Scientist: The target is a bacterial cobaltochelatase, or possibly one domain of it: MPFTIISPTPGPTTKELILELILTHPEGITVKSLSDRLNRPVSMINYCLKDLKNSNFIQAKLNPDHKQLIYYPVSSFTGIQYHSSIPLGK

The starting binder is an antibody Fv: VH: EVQLVQSGAEVKKPGASVKVSCKASGYTYTMLIMHWVRQAPGQGLEWIGGIVRVSQVTFYRRKFQGRVTMTADTSTSTVYMELSSLRSEDTAVYYCARFDLGRSSLDYWGQGTLVTVSS VL: DVQVTQSPSSLSASVGDRVTITCRSSESVLGGNGKNYLSWYLHKPGKAPQLLIYEASNRASGVPDRFSGSGSGTDFTLTISSLQPEDFATYYCQQRQPRILTFGQGTKVEIK

Here is the predicted structure of the unmutated complex.
Amino acid sequence: MPFTIISPTPGPTTKELILELILTHPEGITVKSLSDRLNRPVSMINYCLKDLKNSNFIQAKLNPDHKQLIYYPVSSFTGIQYHSSIPLGK
Amino acid sequence: EVQLVQSGAEVKKPGASVKVSCKASGYTYTMLIMHWVRQAPGQGLEWIGGIVRVSQVTFYRRKFQGRVTMTADTSTSTVYMELSSLRSEDTAVYYCARFDLGRSSLDYWGQGTLVTVSS
Amino acid sequence: DVQVTQSPSSLSASVGDRVTITCRSSESVLGGNGKNYLSWYLHKPGKAPQLLIYEASNRASGVPDRFSGSGSGTDFTLTISSLQPEDFATYYCQQRQPRILTFGQGTKVEIK
């Protein structure tokens, strides 16, 4: 039975919400922040982040002071701003 | 059954601007990332750029930077592409398309909008 | 920039023929997850393009079994095992980088 004919009105997927948050946070964002903002378990967040990273949409950098991964858009560290309004003085 | 409905054909003079709309209708999820693609007569498909609808982050092919502006109205599920300083080479059918994050591909396309630039 | 080149630019074929179209990307489209980010589209005059194949080899919903995609890295093939009257169209391959899409120049499949 195709369930798409009797559509619920679901919102964006967790993966879509995560990508949007990362794209609007060029300063970087952590798993904890994503989990808290989206009210989603860390395990689900990590699954989505792994898929987004392996799909080349995002990148992770280790913050050496705190031993935690910080997630960025793939182009945020090259200095290339694809028409983002992100302030330069972050 | 996602449908993308674009605004109607336009005839413009060189130097003018055109703004094409693309509205999602039917049963839709959030259209997170929307792209614009054109086809000039006798030519192949050419990517113009895209927009992350909710955040308004845009990304344009370098060829179009400075002449293209993409915007989104989240309340009406509509995205827009405005192309300025039109030249005869901009005569084309312009398509909007949804980028499906799960398939990394353009799975739903608008019907196309013919823009004709003539003296 | 990544360049995507299709071959041939055009071909003539009859209903029932096996058709093969190739696509070469100047850079590998293979992701870290083992997926090839290469799609195929069908385009007829006066109609919107239609997604046929995603991730090199997966048929989109509703696409007949006669369409198949193969290849990895830089070299890809679309095969139509038995050409039907509705298959006369222009076919495009397309690679993506995260915020940039690149189409091949197209392959026109004409009757006879």

Where do they meet?

Colleague: Numbering sequentially along each chain, VH covers target Pro10 and a helical face from Lys15 to Leu23, while VL lies mainly against Asn54 through Phe57. Both chains touch target Phe57. All the structures and binding effects here are computed, not measured.

Scientist: What does VH S104V, in CDR-H3, do to binding?

Colleague: It reduces predicted binding. The serine only grazes target Phe57, and the valine variant can't be placed reliably, so the cause is unclear.

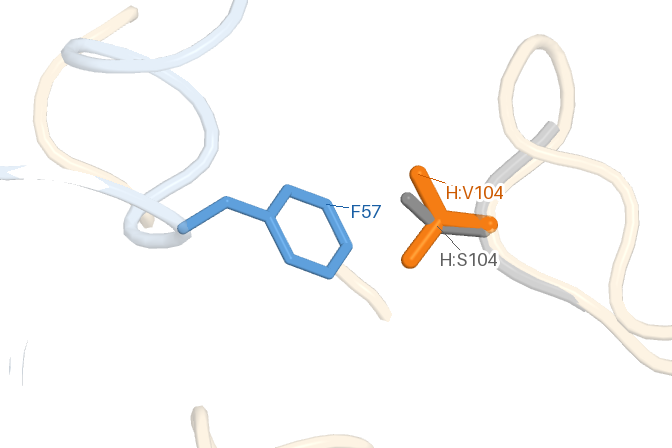
VH S104V is overlaid on the earlier pose near target Phe57, with the old side chain gray, the new one orange and the target blue. Here and below, any dashes link polar atoms that lie close in one sampled model; the text goes by what most predictions agree on, which may be fewer bonds.

Scientist: Does VH Y29S, in CDR-H1, bind better or worse than the baseline?

Colleague: Neither; the prediction is about the same. The tyrosine rests on target Pro10, whereas the serine meets Pro12 in a shifted pose, perhaps an even trade. Ties leave the baseline unchanged.

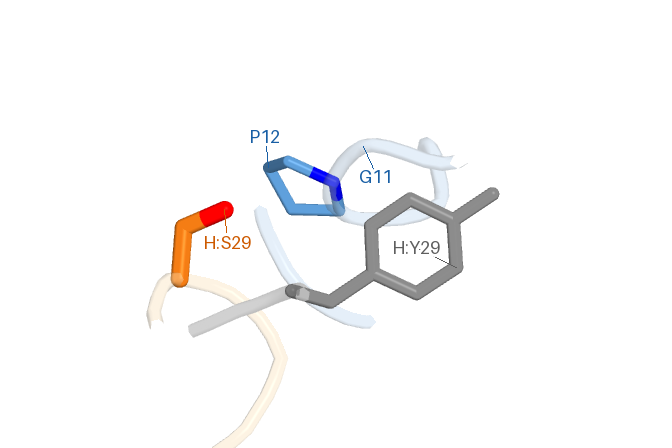
VH Y29S is shown near target Gly11 and Pro12, with the old binder laid onto the new pose.

Scientist: How would you describe the impact of VH L101W, in CDR-H3?

Colleague: Negative, as modelled. The leucine nestles among target Lys15, Glu16, Leu19, Leu52 and Phe57. Tryptophan gives no dependable pose, possibly because its rings are too bulky for that space.

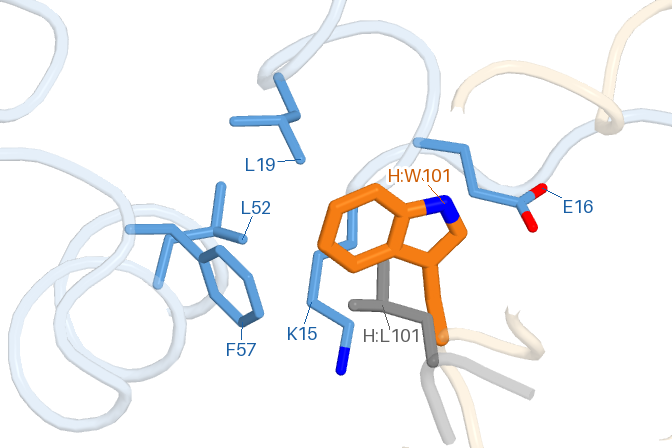
VH L101W is shown with target Lys15, Glu16, Leu19, Leu52 and Phe57.

Scientist: Is the binder worse after VL P98W, in CDR-L3?

Colleague: Yes, it's predicted to bind worse. The compact, rigid proline lies against target Asn56, Phe57 and Val74. The tryptophan variant's placement is too uncertain to explain the loss.

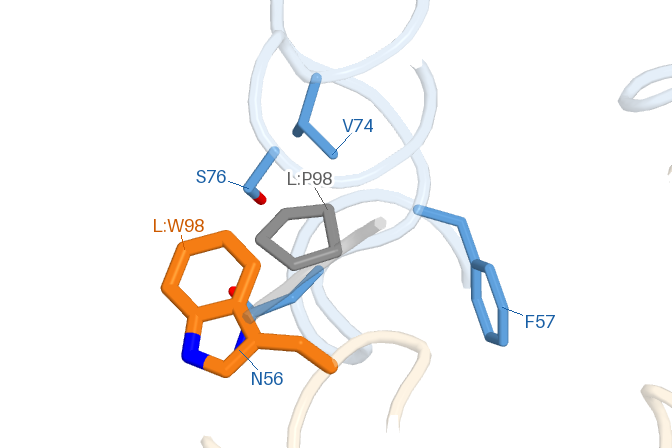
VL P98W is shown with target Asn56, Phe57, Val74 and Ser76.

Scientist: Does VH L101Y improve, impair or maintain binding?

Colleague: It's expected to impair it. As with tryptophan, leucine's contacts give way to an uncertain pose. I'd infer that the space around target Leu19 and Phe57 suits a branched aliphatic side chain better than a large aromatic one.

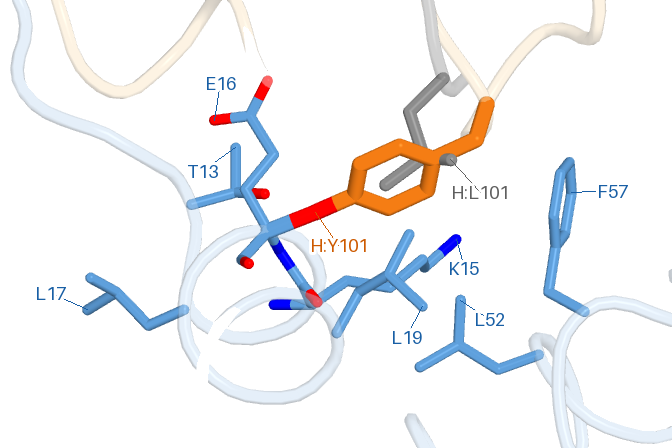
VH L101Y appears among target residues including Lys15, Glu16, Leu19 and Phe57.

Scientist: What's the consequence of VH I33F, in CDR-H1?

Colleague: Enhanced binding is predicted, and this becomes the baseline. Isoleucine hardly reaches target Leu19, but phenylalanine presses against both Leu19 and Phe57 as the pose shifts. The ring probably covers more of that hydrophobic patch.

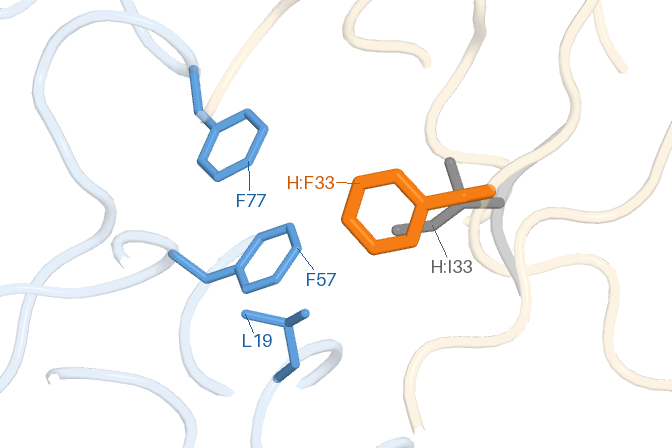
VH I33F is shown with target Leu19, Phe57 and Phe77.

Scientist: Would VH V54N, in CDR-H2, bind better or worse than that?

Colleague: Better, by prediction, so it carries forward. Valine sits against target Glu20, while asparagine only brushes it. The pose moves, bringing VH Tyr29 onto target Pro10 and Gly11 and VH Leu32 onto Pro12, though VH Val52 leaves target Leu23. A polar residue may be a better neighbour for glutamate, or the benefit may come from the repositioning.

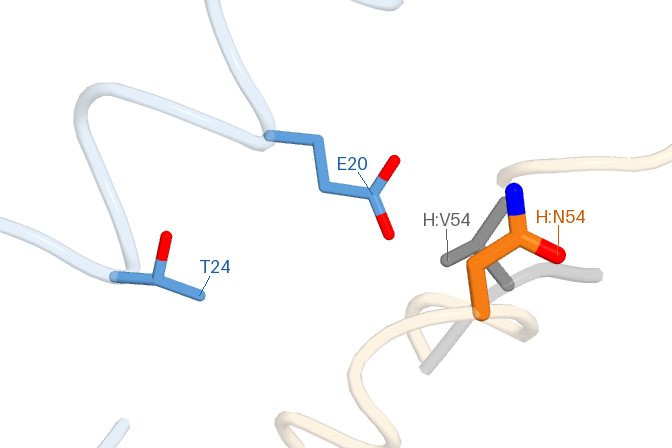
VH V54N is shown with target Glu20 and Thr24.

Scientist: What impact does VL Y37H have, in CDR-L1?

Colleague: A negligible one, as computed. Either ring lies against target Ser55, and in the shifted pose VL Asn33 gains a hydrogen bond to that serine. Histidine seems an adequate substitute, but the baseline keeps tyrosine.

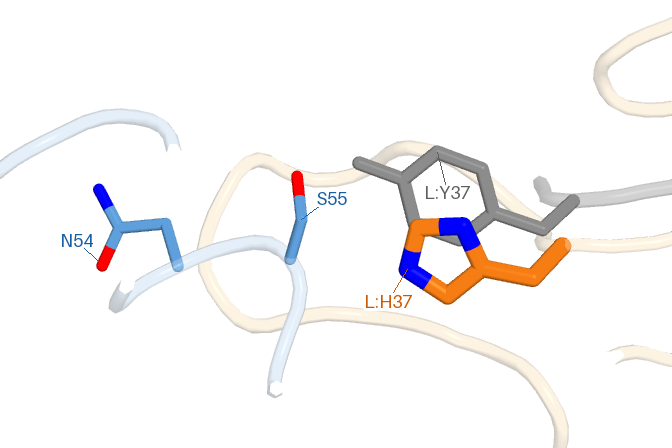
VL Y37H is shown with target Asn54 and Ser55.

Scientist: Does VH L32N, in CDR-H1, make a worse binder?

Colleague: Yes, far worse in the predictions. Leucine spans target Pro12, Glu16 and Glu20. Asparagine exchanges that packing for a hydrogen bond to Glu20, while the pose shifts and VH Ser55 loses its own bond to that residue. Glutamates have nonpolar stems beneath their charged tips, and covering those may matter more here.

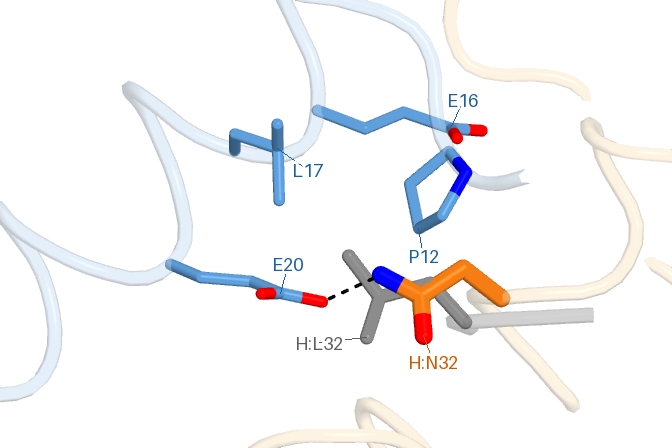
VH L32N is shown with target Pro12, Glu16, Leu17 and Glu20.

Scientist: What's your estimate for a trial combining VH G102D, in CDR-H3, with VL R99L, in CDR-L3?

Colleague: The pair improves predicted binding, and both join the baseline. Glycine scarcely meets target Lys15, whereas aspartate forms a salt bridge with it, albeit near the like charge of target Asp51. In VL, arginine's contact with target Ser76 gives way to leucine against Phe57 and Phe77, a natural hydrophobic match.

The pose also shifts, so VH Gln56 meets target His83, VH Val57 meets Tyr82, and VH Thr58 makes a backbone-to-backbone hydrogen bond with Gln81. Neither mutation appears alone, so I can't divide the credit.

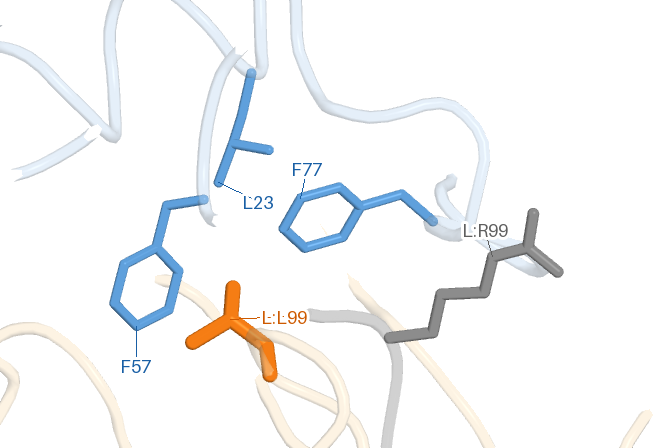
VL R99L is shown near target Leu23, Phe57 and Phe77, with the old binder laid onto the new pose.

Scientist: Sum up the effect of VH F33V.

Colleague: Reduced binding is predicted. Phenylalanine now rests on target Glu16 and Leu19, while valine holds no steady contact. VH Asn54 settles against target Glu20, but VH loses contacts with Gly11, Gln81 and His83. Like isoleucine, valine probably lacks the reach.

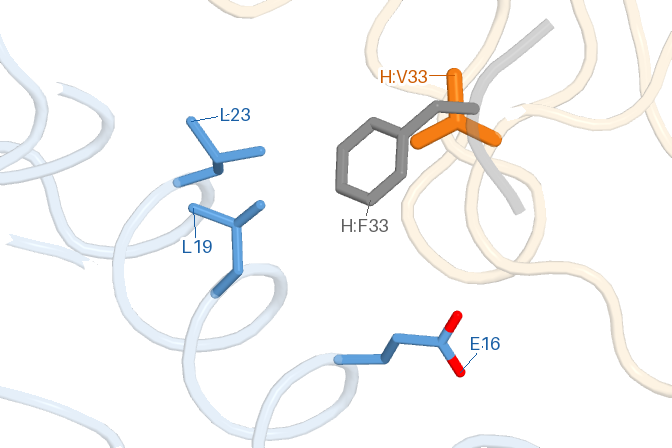
VH F33V is shown with target Glu16, Leu19 and Leu23.

Scientist: On the current baseline, is VL P98W better or worse?

Colleague: Neither; modelled binding is about the same. Proline touches target Phe57 and Phe77. Tryptophan adds Leu23, Val74 and Tyr82, plus a hydrogen bond to the Phe57 backbone. However, the pose shifts, VH Gln56 leaves target His83, VH Thr58 loses its bond to Gln81, and VL Leu99 leaves Phe77. Gains and losses may cancel, and proline stays. Since this mutation ranks worse on the starting design, its effect seems to depend on its surroundings.

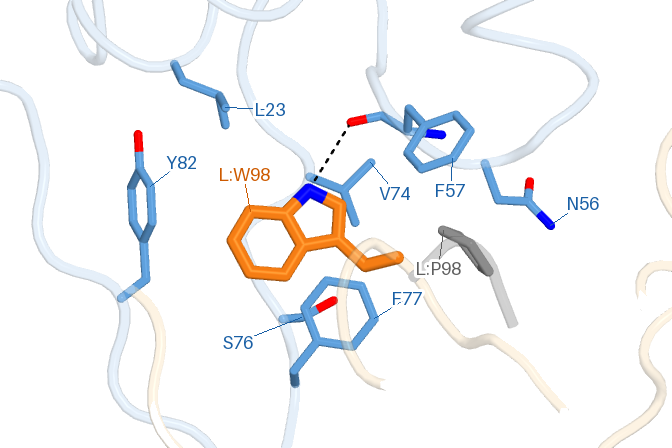
VL P98W appears among target residues including Leu23, Phe57, Val74, Phe77 and Tyr82.

Scientist: How would you rate the impact of VL G32S, in CDR-L1?

Colleague: Negligible, by prediction. Serine keeps glycine's backbone hydrogen bond with target Asn54 and bonds further to that residue, but VL Tyr37 loses its bond to target Ser55. Polar groups must give up water to pair, which may also limit the gain.

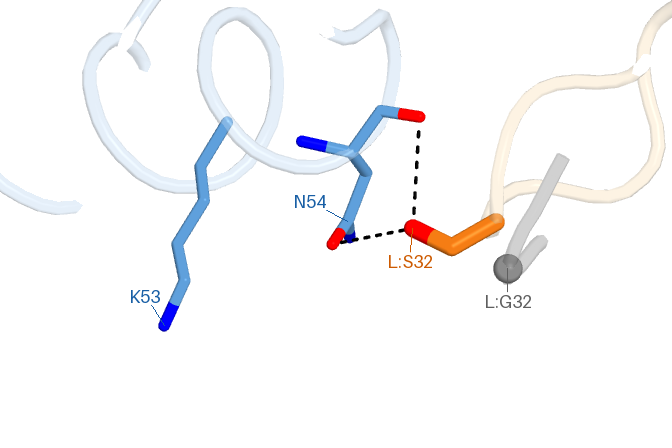
VL G32S is shown with target Lys53 and Asn54.

Scientist: Is binding worse after VH T30H, in CDR-H1?

Colleague: No, it's expected to be about the same. Threonine skims target Gly11, Pro12 and Glu16. Histidine extends that faint contact to Pro10 and Thr13, but neither side chain engages firmly.

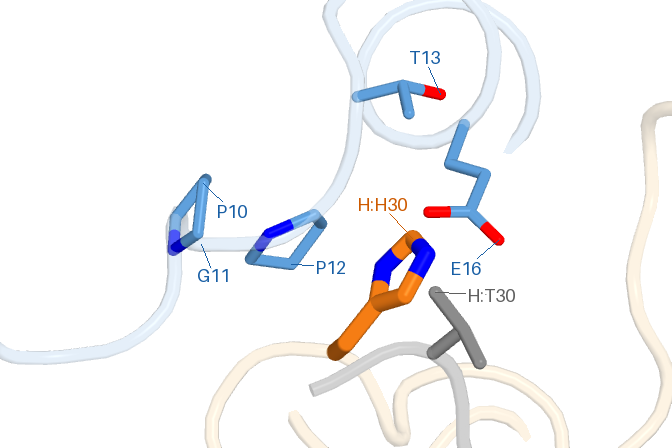
VH T30H is shown with target Pro10 through Thr13 and Glu16.

Scientist: Would VH L32E improve, impair or maintain binding?

Colleague: It impairs predicted binding. Glutamate keeps leucine's contact with target Pro12, but loses the packing against Glu16 and Glu20 and brings a like charge near Glu20. VH Gln56 and Thr58 also lose their respective contacts with target His83 and Gln81. Repulsion may contribute, but neutral asparagine fares badly too, so lost packing is the likelier shared cause.

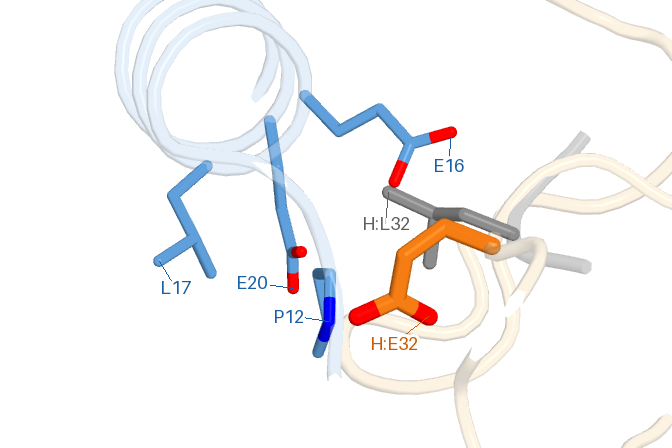
VH L32E is shown with target Pro12, Glu16, Leu17 and Glu20.

Scientist: What does VH V52H, in CDR-H2, mean for binding?

Colleague: A predicted reduction. Both side chains lie against target Glu20, but with histidine, VH Leu32 loses Glu20, VH Phe33 loses Glu16, and the VH Ser55 backbone no longer bonds to Glu20. The larger ring may disturb its neighbours.

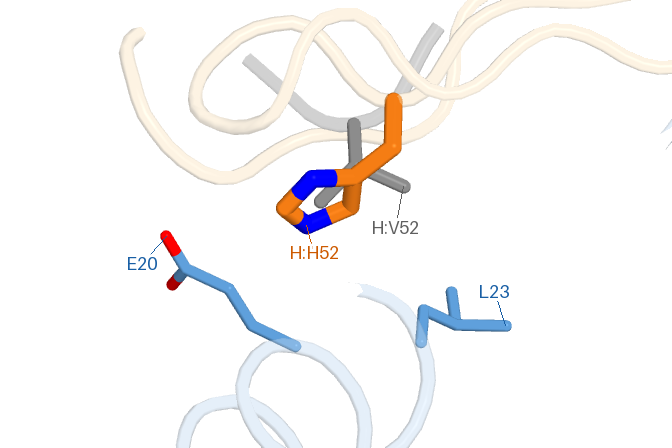
VH V52H is shown with target Glu20 and Leu23.

Scientist: Which design ranks best overall?

Colleague: The one carrying VH I33F, V54N and G102D with VL R99L. It's predicted to bind far better than the start, with moderate confidence in the interface. Its sequence is: VH: EVQLVQSGAEVKKPGASVKVSCKASGYTYTMLFMHWVRQAPGQGLEWIGGIVRNSQVTFYRRKFQGRVTMTADTSTSTVYMELSSLRSEDTAVYYCARFDLDRSSLDYWGQGTLVTVSS VL: DVQVTQSPSSLSASVGDRVTITCRSSESVLGGNGKNYLSWYLHKPGKAPQLLIYEASNRASGVPDRFSGSGSGTDFTLTISSLQPEDFATYYCQQRQPLILTFGQGTKVEIK

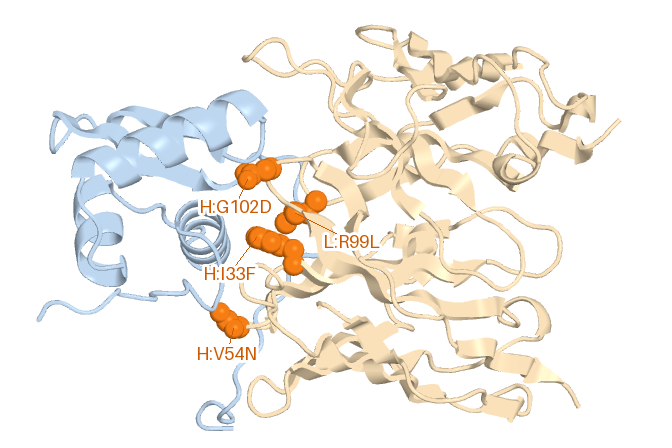
The whole final complex shows the target in pale blue, the binder in pale orange and the side chains that differ from the start as orange spheres.

Scientist: So what does this target want from a binder?

Colleague: The predictions favor well-fitted hydrophobic side chains along the target's Lys15 to Glu20 helical face: leucine at VH 32 and 101, phenylalanine at VH 33 and valine at VH 52. Asparagine is preferred to valine at VH 54. They also favor, as a pair, VH Asp102 beside target Lys15 and VL Leu99 against target Phe57 and Phe77.

In the model, VH Phe99 and VL Arg96 and Pro98 help surround target Phe57. Hydrogen bonds tie CDR-L1 to target Asn54 and Ser55, and CDR-H2 to Glu20, Gln81 and His83.

In VH, the predictions argue against polar or acidic residues at 32, smaller side chains at 33, histidine at 52, large aromatics at 101 and valine at 104. Extra contacts, as at VL 32 and 98, bring no clear predicted gain when existing ones are lost in exchange.